The target is a type II toxin-antitoxin system PemK/MazF family toxin from Bacteroidota.

Its sequence: MSFQQGDIVWVDFPFTDGTQTKPRPALVISNEVVNDTGDYILIQITSKVKKDGLSLELTSEDYQEAPLEIKSFIRFHKIFILNESLILSKKTAITKTFKEKVIDSILSLLK

Our starting antibody Fv, numbered sequentially along each chain: VH: EVQLVQSGAEVKKPGASVKVSCKASGYTFTDAYIHWVRQAPGQGLEWIGGINAHTGRKFYRRKFQGRVTMTADTSTSTVYMELSSLRSEDTAVYYCARRSILELKGFLYWGQGTLVTVSS VL: DVQVTQSPSSLSASVGDRVTITCRSSQSDPEGWARYFLSWYLHKPGKAPQLLIYEASKRLSGVPDRFSGSGSGTDFTLTISSLQPEDFATYYCQQSLGSPYTFGQGTKVEIK

Backbone model:
Amino acid sequence: MSFQQGDIVWVDFPFTDGTQTKPRPALVISNEVVNDTGDYILIQITSKVKKDGLSLELTSEDYQEAPLEIKSFIRFHKIFILNESLILSKKTAITKTFKEKVIDSILSLLK
Amino acid sequence: EVQLVQSGAEVKKPGASVKVSCKASGYTFTDAYIHWVRQAPGQGLEWIGGINAHTGRKFYRRKFQGRVTMTADTSTSTVYMELSSLRSEDTAVYYCARRSILELKGFLYWGQGTLVTVSS
Amino acid sequence: DVQVTQSPSSLSASVGDRVTITCRSSQSDPEGWARYFLSWYLHKPGKAPQLLIYEASKRLSGVPDRFSGSGSGTDFTLTISSLQPEDFATYYCQQSLGSPYTFGQGTKVEIK
Repeated sequence: MSFQQGDIVWVDFPFTDGTQTKPRPALVISNEVVNDTGDYILIQITSKVKKDGLSLELTSEDYQEAPLEIKSFIRFHKIFILNESLILSKKTAITKTFKEKVIDSILSLLK
Repeated sequence: EVQLVQSGAEVKKPGASVKVSCKASGYTFTDAYIHWVRQAPGQGLEWIGGINAHTGRKFYRRKFQGRVTMTADTSTSTVYMELSSLRSEDTAVYYCARRSILELKGFLYWGQGTLVTVSS
Repeated sequence: DVQVTQSPSSLSASVGDRVTITCRSSQSDPEGWARYFLSWYLHKPGKAPQLLIYEASKRLSGVPDRFSGSGSGTDFTLTISSLQPEDFATYYCQQSLGSPYTFGQGTKVEIK
């Protein structure tokens, strides 16, 4: 297992022919139960400001390791699954406190 | 110490194939992408493609699609690049280079290069 | 394919000169992630290329501080603040934001 809950990773989204990709950052939100299968549940990270109430801003205090240099947002409704073969590398990680905030925000959408 | 050691120079005729090897040492082989880059005489660097030794996933530049095949042998820590239907413009030095899953840096480690000459 | 275009293709300079090489990508970067996937290499005849700069501005350990990189979006720059005799070589930028990975055509730096 290469990645864990709270990691911010670069992911590779292949097109149907498998020859075109565009890396983008994502947050690992699944725990070891999922991660040990080689699949990961992820959530979108963007640098774009959205005014729909579905973003959490990442501040420097929210990173356990080096912050992303670009102001970034968690889009907590943009959840997806990828196999580990489409994860390029770990970039950084968030704090436990911020991880719980993200999870609570997701849960608020499912009640 | 990370090392990439390539097979020796090759001379081929047009229409033949060449298979260049790249043996890796000094790191966990299955944790790294191995890429192939060539330089024809008087030309710049040209990326050909790469292989993830862990997953077997391959990425080929479109111009080489259909002529290039990359494989990995984990038991010998070796990757191979085979280029078929050779032409004179395929004459180049071919390099393997490393980019790992865990370190998103440029190509940090390079093989010594393999000269492939295609002549009648 | 994403093209990266270097300027100039060649230059002549003296020891001590400040040298600037530019790299422009044909791929737009509206989210700003391209800088993390932009690298600079030095290449001398008979040797493999050497990584100098990764993530547009980060020097690899052991690279002299006279080398610096900058830029974001589609425009990137390598600067050599005070050219040394060992710096004559061909320099390449490389983008790896999207497949295929592409190198610039190269900039040959010649010492007067």

All structures and binding effects here are computed predictions, and none has been tested by experiment.

We begin with light E31V. This CDR-L1 glutamate forms a salt bridge with target R24, hydrogen-bonds through its backbone to target S47, and rests against target K48. The swap is predicted to be severely damaging, and the antibody no longer takes up a reliable position on the toxin. Valine cannot pair with arginine, so the lost charge is a likely cause. The start remains the running best.

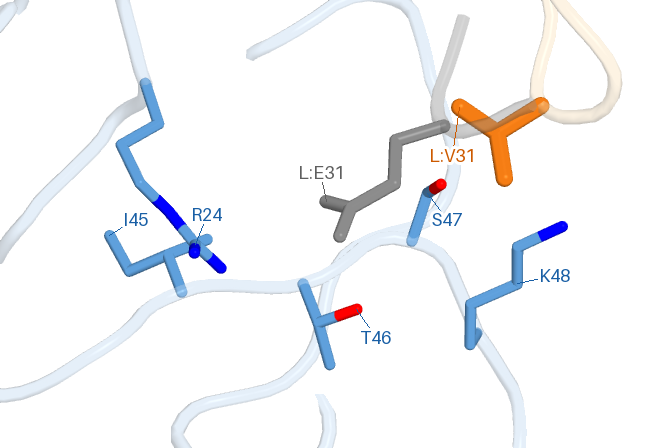
Light E31V is overlaid on the earlier pose, with the old side chain gray, the new one orange, and target residues, including R24, S47 and K48, blue. Each close-up shows one of several predicted models, with close polar atoms joined by dashes; the description keeps to bonds found in a majority of the models.

Next comes light W33Y. The tryptophan nestles among target W10, P25, T46, S47 and I70. Tyrosine is predicted to be very damaging, and we discard it. No convincing complex forms in the model, perhaps because a single ring cannot span the surface that tryptophan covers.

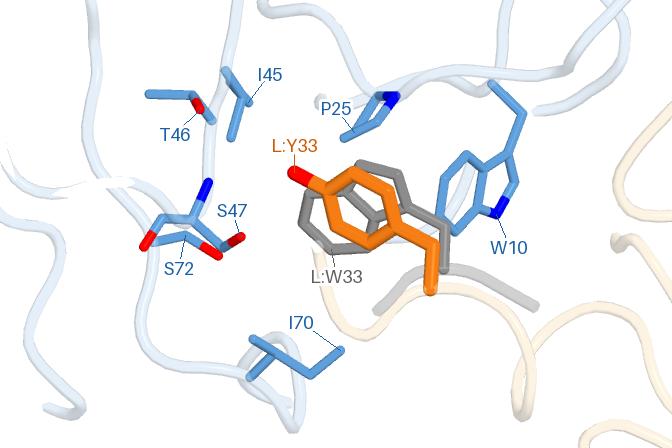
Light W33Y appears among target W10, P25, T46, S47 and I70.

Now take light R35P, at an arginine that forms a salt bridge with target E69. This swap is predicted to be advantageous and gives us a new running best. Proline makes no lasting contact itself. Elsewhere, heavy L104 now meets target L88 and hydrogen-bonds through its backbone to target S89, while light E31 reaches target T46. Proline's rigidity may help the loop settle, though that is only an inference.

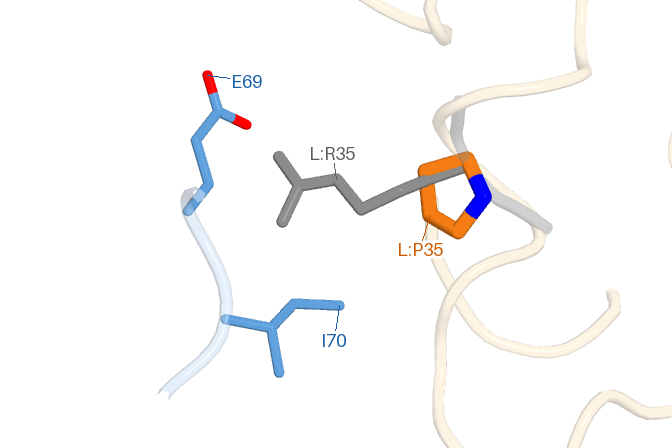
Light R35P is shown beside target E69 and I70.

On that background we combine heavy E103F and light G32W. The glutamate grazes target S89 and K90, and the glycine brushes target I70. Together the swaps are predicted to be highly damaging, so neither stays. With no dependable structure, we can suspect crowding by the large rings or a loss of glycine's flexibility, but cannot blame either swap alone.

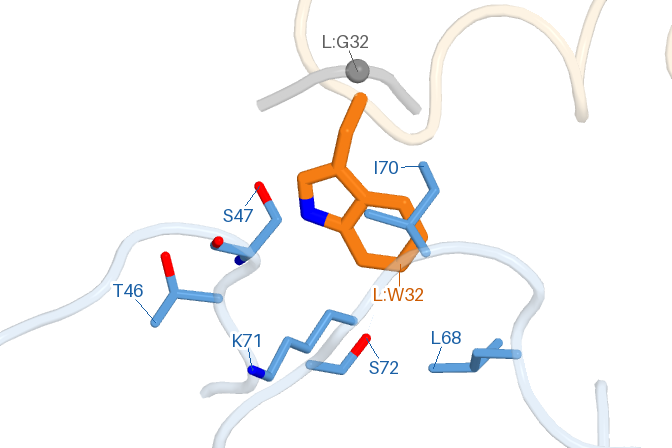
Light G32W is laid onto the earlier pose near target S47, L68 and I70.

Consider light Y36N. The tyrosine lies against target W10 and K91 and hydrogen-bonds to the backbone of target E69. The variant is predicted to be severely damaging and is dropped. Its placement is uncertain; asparagine is probably too short to reach that backbone, and has no ring to lay against the target.

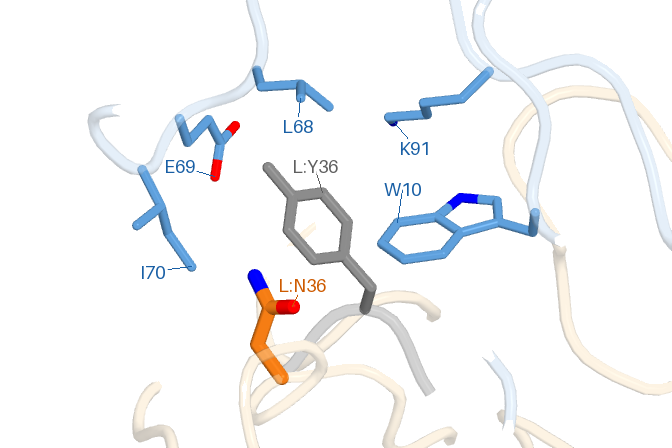
Light Y36N is superimposed on the earlier pose with target W10, E69 and K91.

Another variant pairs heavy F29L with light F37V. Heavy F29 has no consistent partner on the toxin, whereas light F37 presses against target W10 and P23. We reject the pair, which is predicted to be very damaging and yields no trustworthy complex. Valine may leave a gap, or the heavy swap may disturb CDR-H1 from within; this variant cannot separate the two.

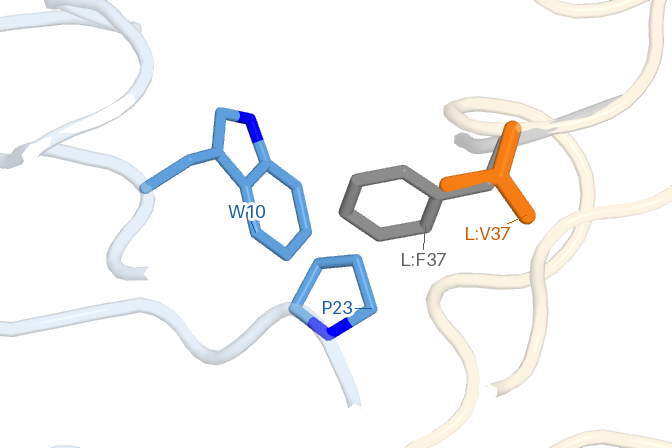
Light F37V is drawn with target W10 and P23.

What about light F37Y, which adds a hydroxyl to the ring touching target W10 and P23? It is predicted to be strongly damaging, and phenylalanine stays. The model finds no clear binding arrangement, possibly because the hydroxyl has neither room nor a hydrogen-bond partner.

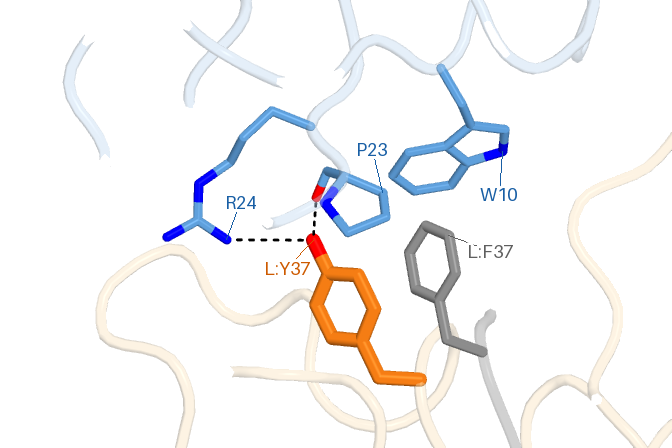
Light F37Y sits near target W10, P23 and R24.

Light W33Q returns us to the tryptophan lying among target W10, P25 and I70. Glutamine is predicted to be highly damaging and is set aside. The bound position is unresolved, but a flexible polar amide seems a poor substitute for a broad ring amid these largely nonpolar neighbors.

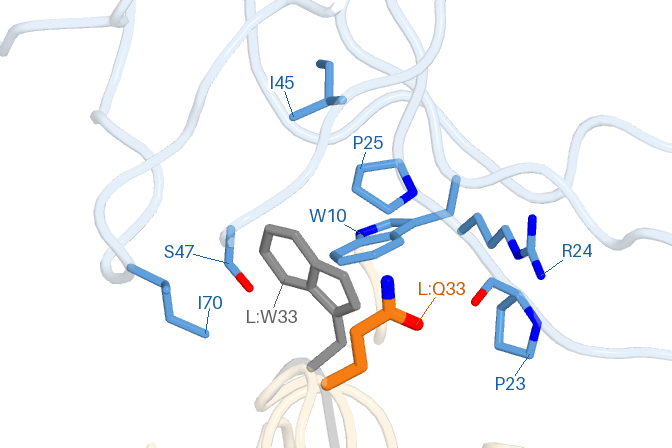
Light W33Q is overlaid on the earlier pose among target W10, P25, S47 and I70.

With light F37D, an acid replaces the ring against target W10 and P23. This is predicted to be severely damaging, so the running best stands. No reliable complex emerges. Aspartate presumably gives up hydrophobic contact while bringing a charge that is costly to bury.

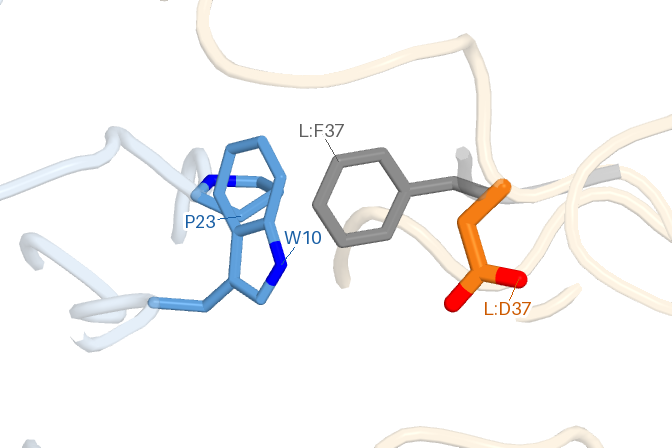
Light F37D is placed on the earlier pose beside target W10 and P23.

We move to CDR-L3 for light L97W, where leucine only skims target K22 and P23. Tryptophan is predicted to be advantageous and joins light P35 in the running best. It lies against both target residues, suggesting that the larger side chain fills spare room. Light Q27 gains a hydrogen bond to target K22, and heavy R57 leans on target S85 and bonds to its backbone. In exchange, heavy D31 loses a hydrogen bond to the backbone of target M1, and heavy L104 loses its packing with target L88 and its bond to target S89.

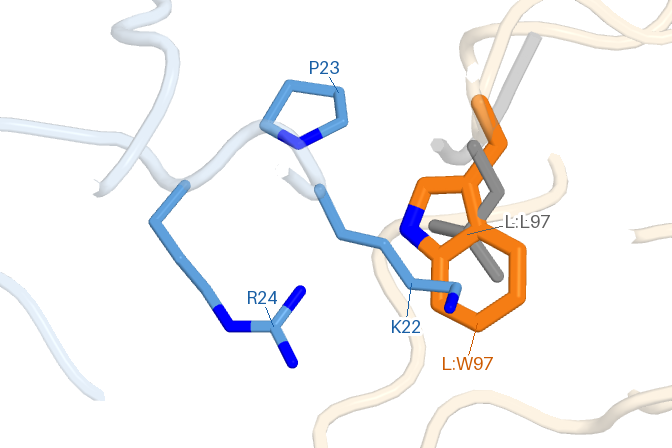
Light L97W appears with target K22, P23 and R24.

Now heavy R57S comes together with light W33E. The arginine touches target S85 and L86, bonding to the former's backbone, while the tryptophan contacts target W10, R24, P25, S47, L68 and I70. The combination is predicted to be very damaging and goes no further. It gives no credible bound structure. Losing the tryptophan would fit the earlier results, but losing the arginine may matter too.

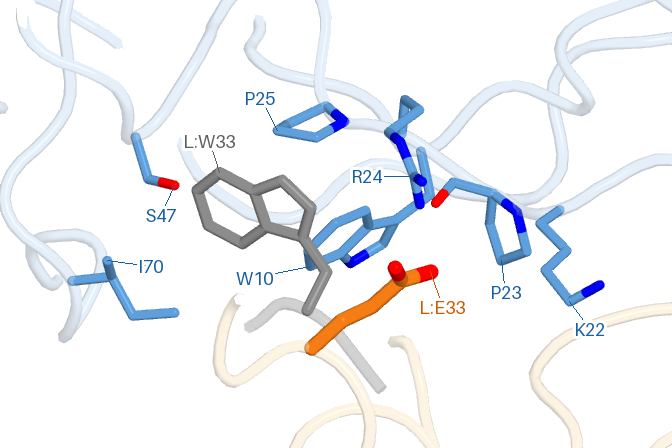
Light W33E is laid onto the earlier pose among target W10, R24, P25 and I70.

Heavy L108D changes a CDR-H3 leucine that has no regular contact with the toxin. The swap is predicted to be advantageous, and we carry it forward. Aspartate makes no steady contact either; light Y36 picks up target I70, and light W97 lets go of target P23. These small shifts do not explain the gain.

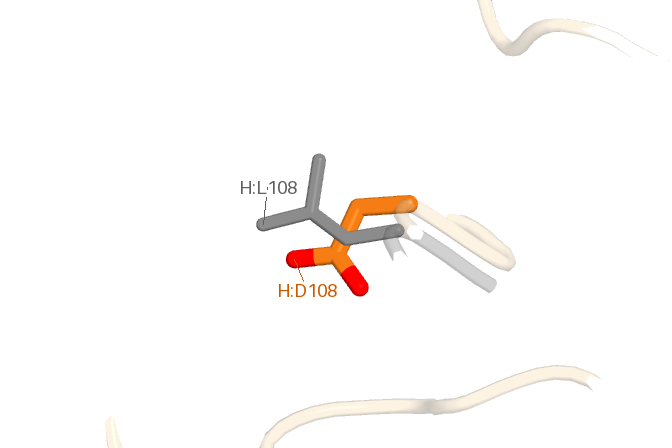
Heavy L108D is shown with no target residue close enough to draw.

Light F37L puts an aliphatic side chain where phenylalanine meets target W10 and P23. Leucine is predicted to be strongly damaging and is not kept. The antibody's position again becomes uncertain, suggesting that hydrophobicity is not enough and that the flat ring's shape matters.

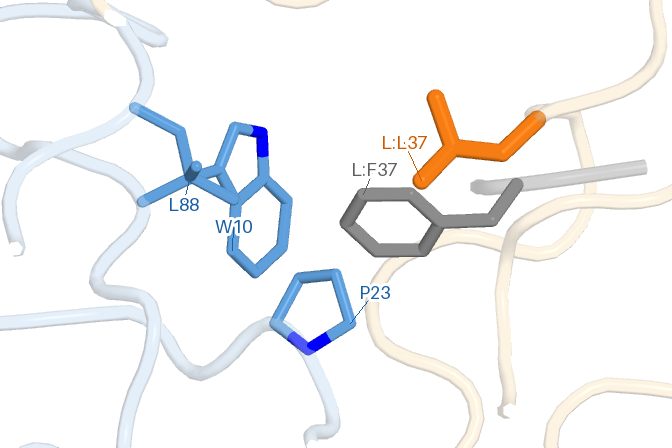
Light F37L is drawn beside target W10, P23 and L88.

Then we have light W97Y, at a tryptophan currently resting on target K22. Tyrosine is predicted to be tolerated, with essentially no change, so the running best keeps tryptophan. The new ring contacts target K22 and P23 and hydrogen-bonds to target R24, which may make up for its smaller size.

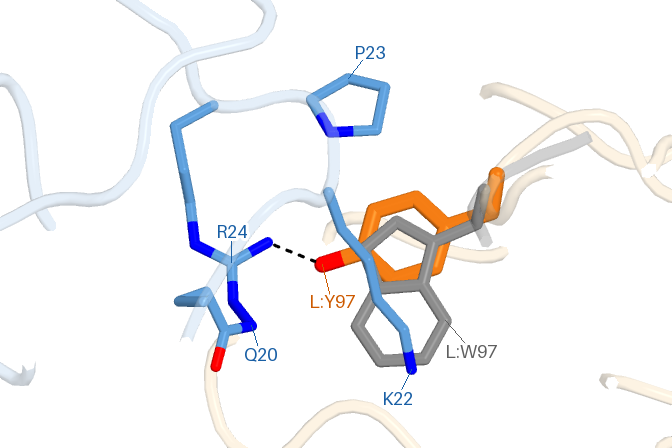
Light W97Y appears near target Q20, K22, P23 and R24.

Take heavy L104D together with light P35R, which restores the starting arginine. The leucine at this point lies against target L88 and S89, while the proline has no stable partner. This pair is predicted to be advantageous, and both swaps enter the running best. Aspartate touches and hydrogen-bonds to target S89; arginine regains its salt bridge with target E69 and rests on target I70. In addition, heavy R99 meets target L88, heavy L102 meets target F3, and light Y36 bonds to the backbone of target I70. The added polar contacts may help, but we cannot divide the credit, especially since proline was favored over arginine in an earlier background.

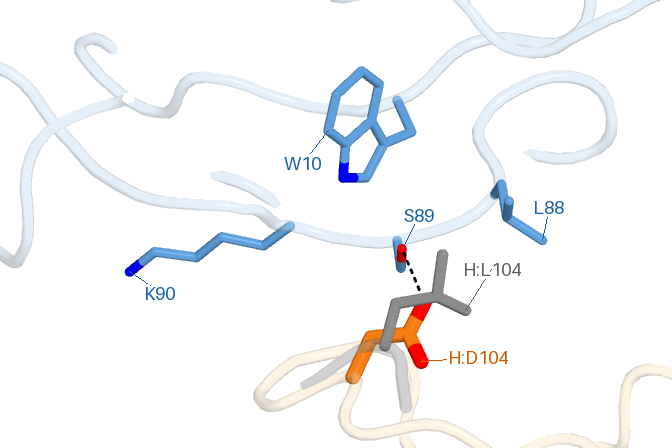
Heavy L104D is shown with target W10, L88, S89 and K90.

In light S99D, we change a serine whose backbone hydrogen-bonds to target Q20. The swap is predicted to be tolerated, making no real difference, and serine stays. Aspartate only brushes target Q20 and T21, so that hydrogen bond probably contributes little.

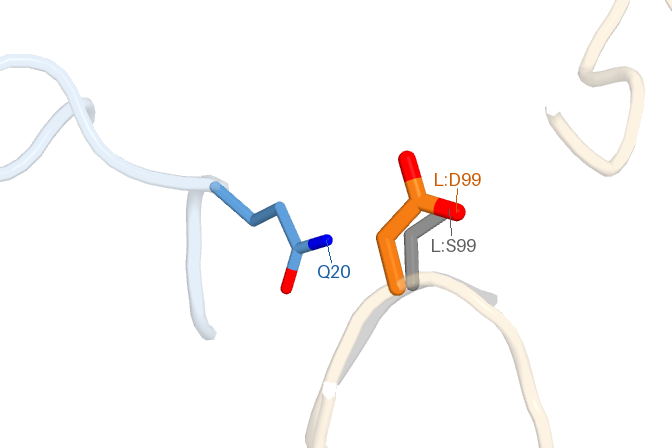
Light S99D is drawn next to target Q20.

The best design overall therefore carries light L97W, heavy L104D and heavy L108D, with light R35 back in place. Its predicted binding is far better than that of the start, and its interface is modeled with confidence.

Its sequence: VH: EVQLVQSGAEVKKPGASVKVSCKASGYTFTDAYIHWVRQAPGQGLEWIGGINAHTGRKFYRRKFQGRVTMTADTSTSTVYMELSSLRSEDTAVYYCARRSILEDKGFDYWGQGTLVTVSS VL: DVQVTQSPSSLSASVGDRVTITCRSSQSDPEGWARYFLSWYLHKPGKAPQLLIYEASKRLSGVPDRFSGSGSGTDFTLTISSLQPEDFATYYCQQSWGSPYTFGQGTKVEIK

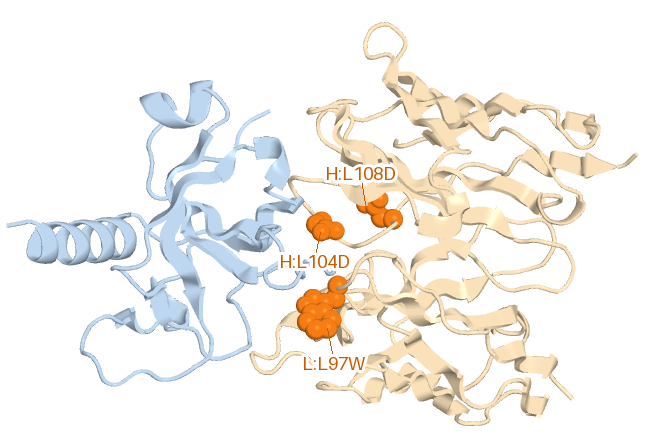
The whole final complex shows the target in pale blue, the binder in pale orange, and side chains that differ from the start as orange spheres.

So what does this toxin want from a binder? Above all, the predictions favor an aromatic cluster around target W10: tryptophan at light 33, tyrosine at light 36 and phenylalanine at light 37. They also favor glutamate at light 31, beside target T46, S47 and K48, and either tryptophan or tyrosine at light 97, against target K22 and P23. Aspartate at heavy 104, facing target S89, and arginine at light 35, facing target E69, are supported as a pair. Aspartate at heavy 108 is favored without a direct contact, and light 99 accepts serine or aspartate.

The predictions argue against valine at light 31, and against adding bulky rings at heavy 103 and light 32 together. Most of all, they favor leaving the aromatic cluster intact, since even exchanging one ring for another at light 33 or 37 is predicted to be severely damaging.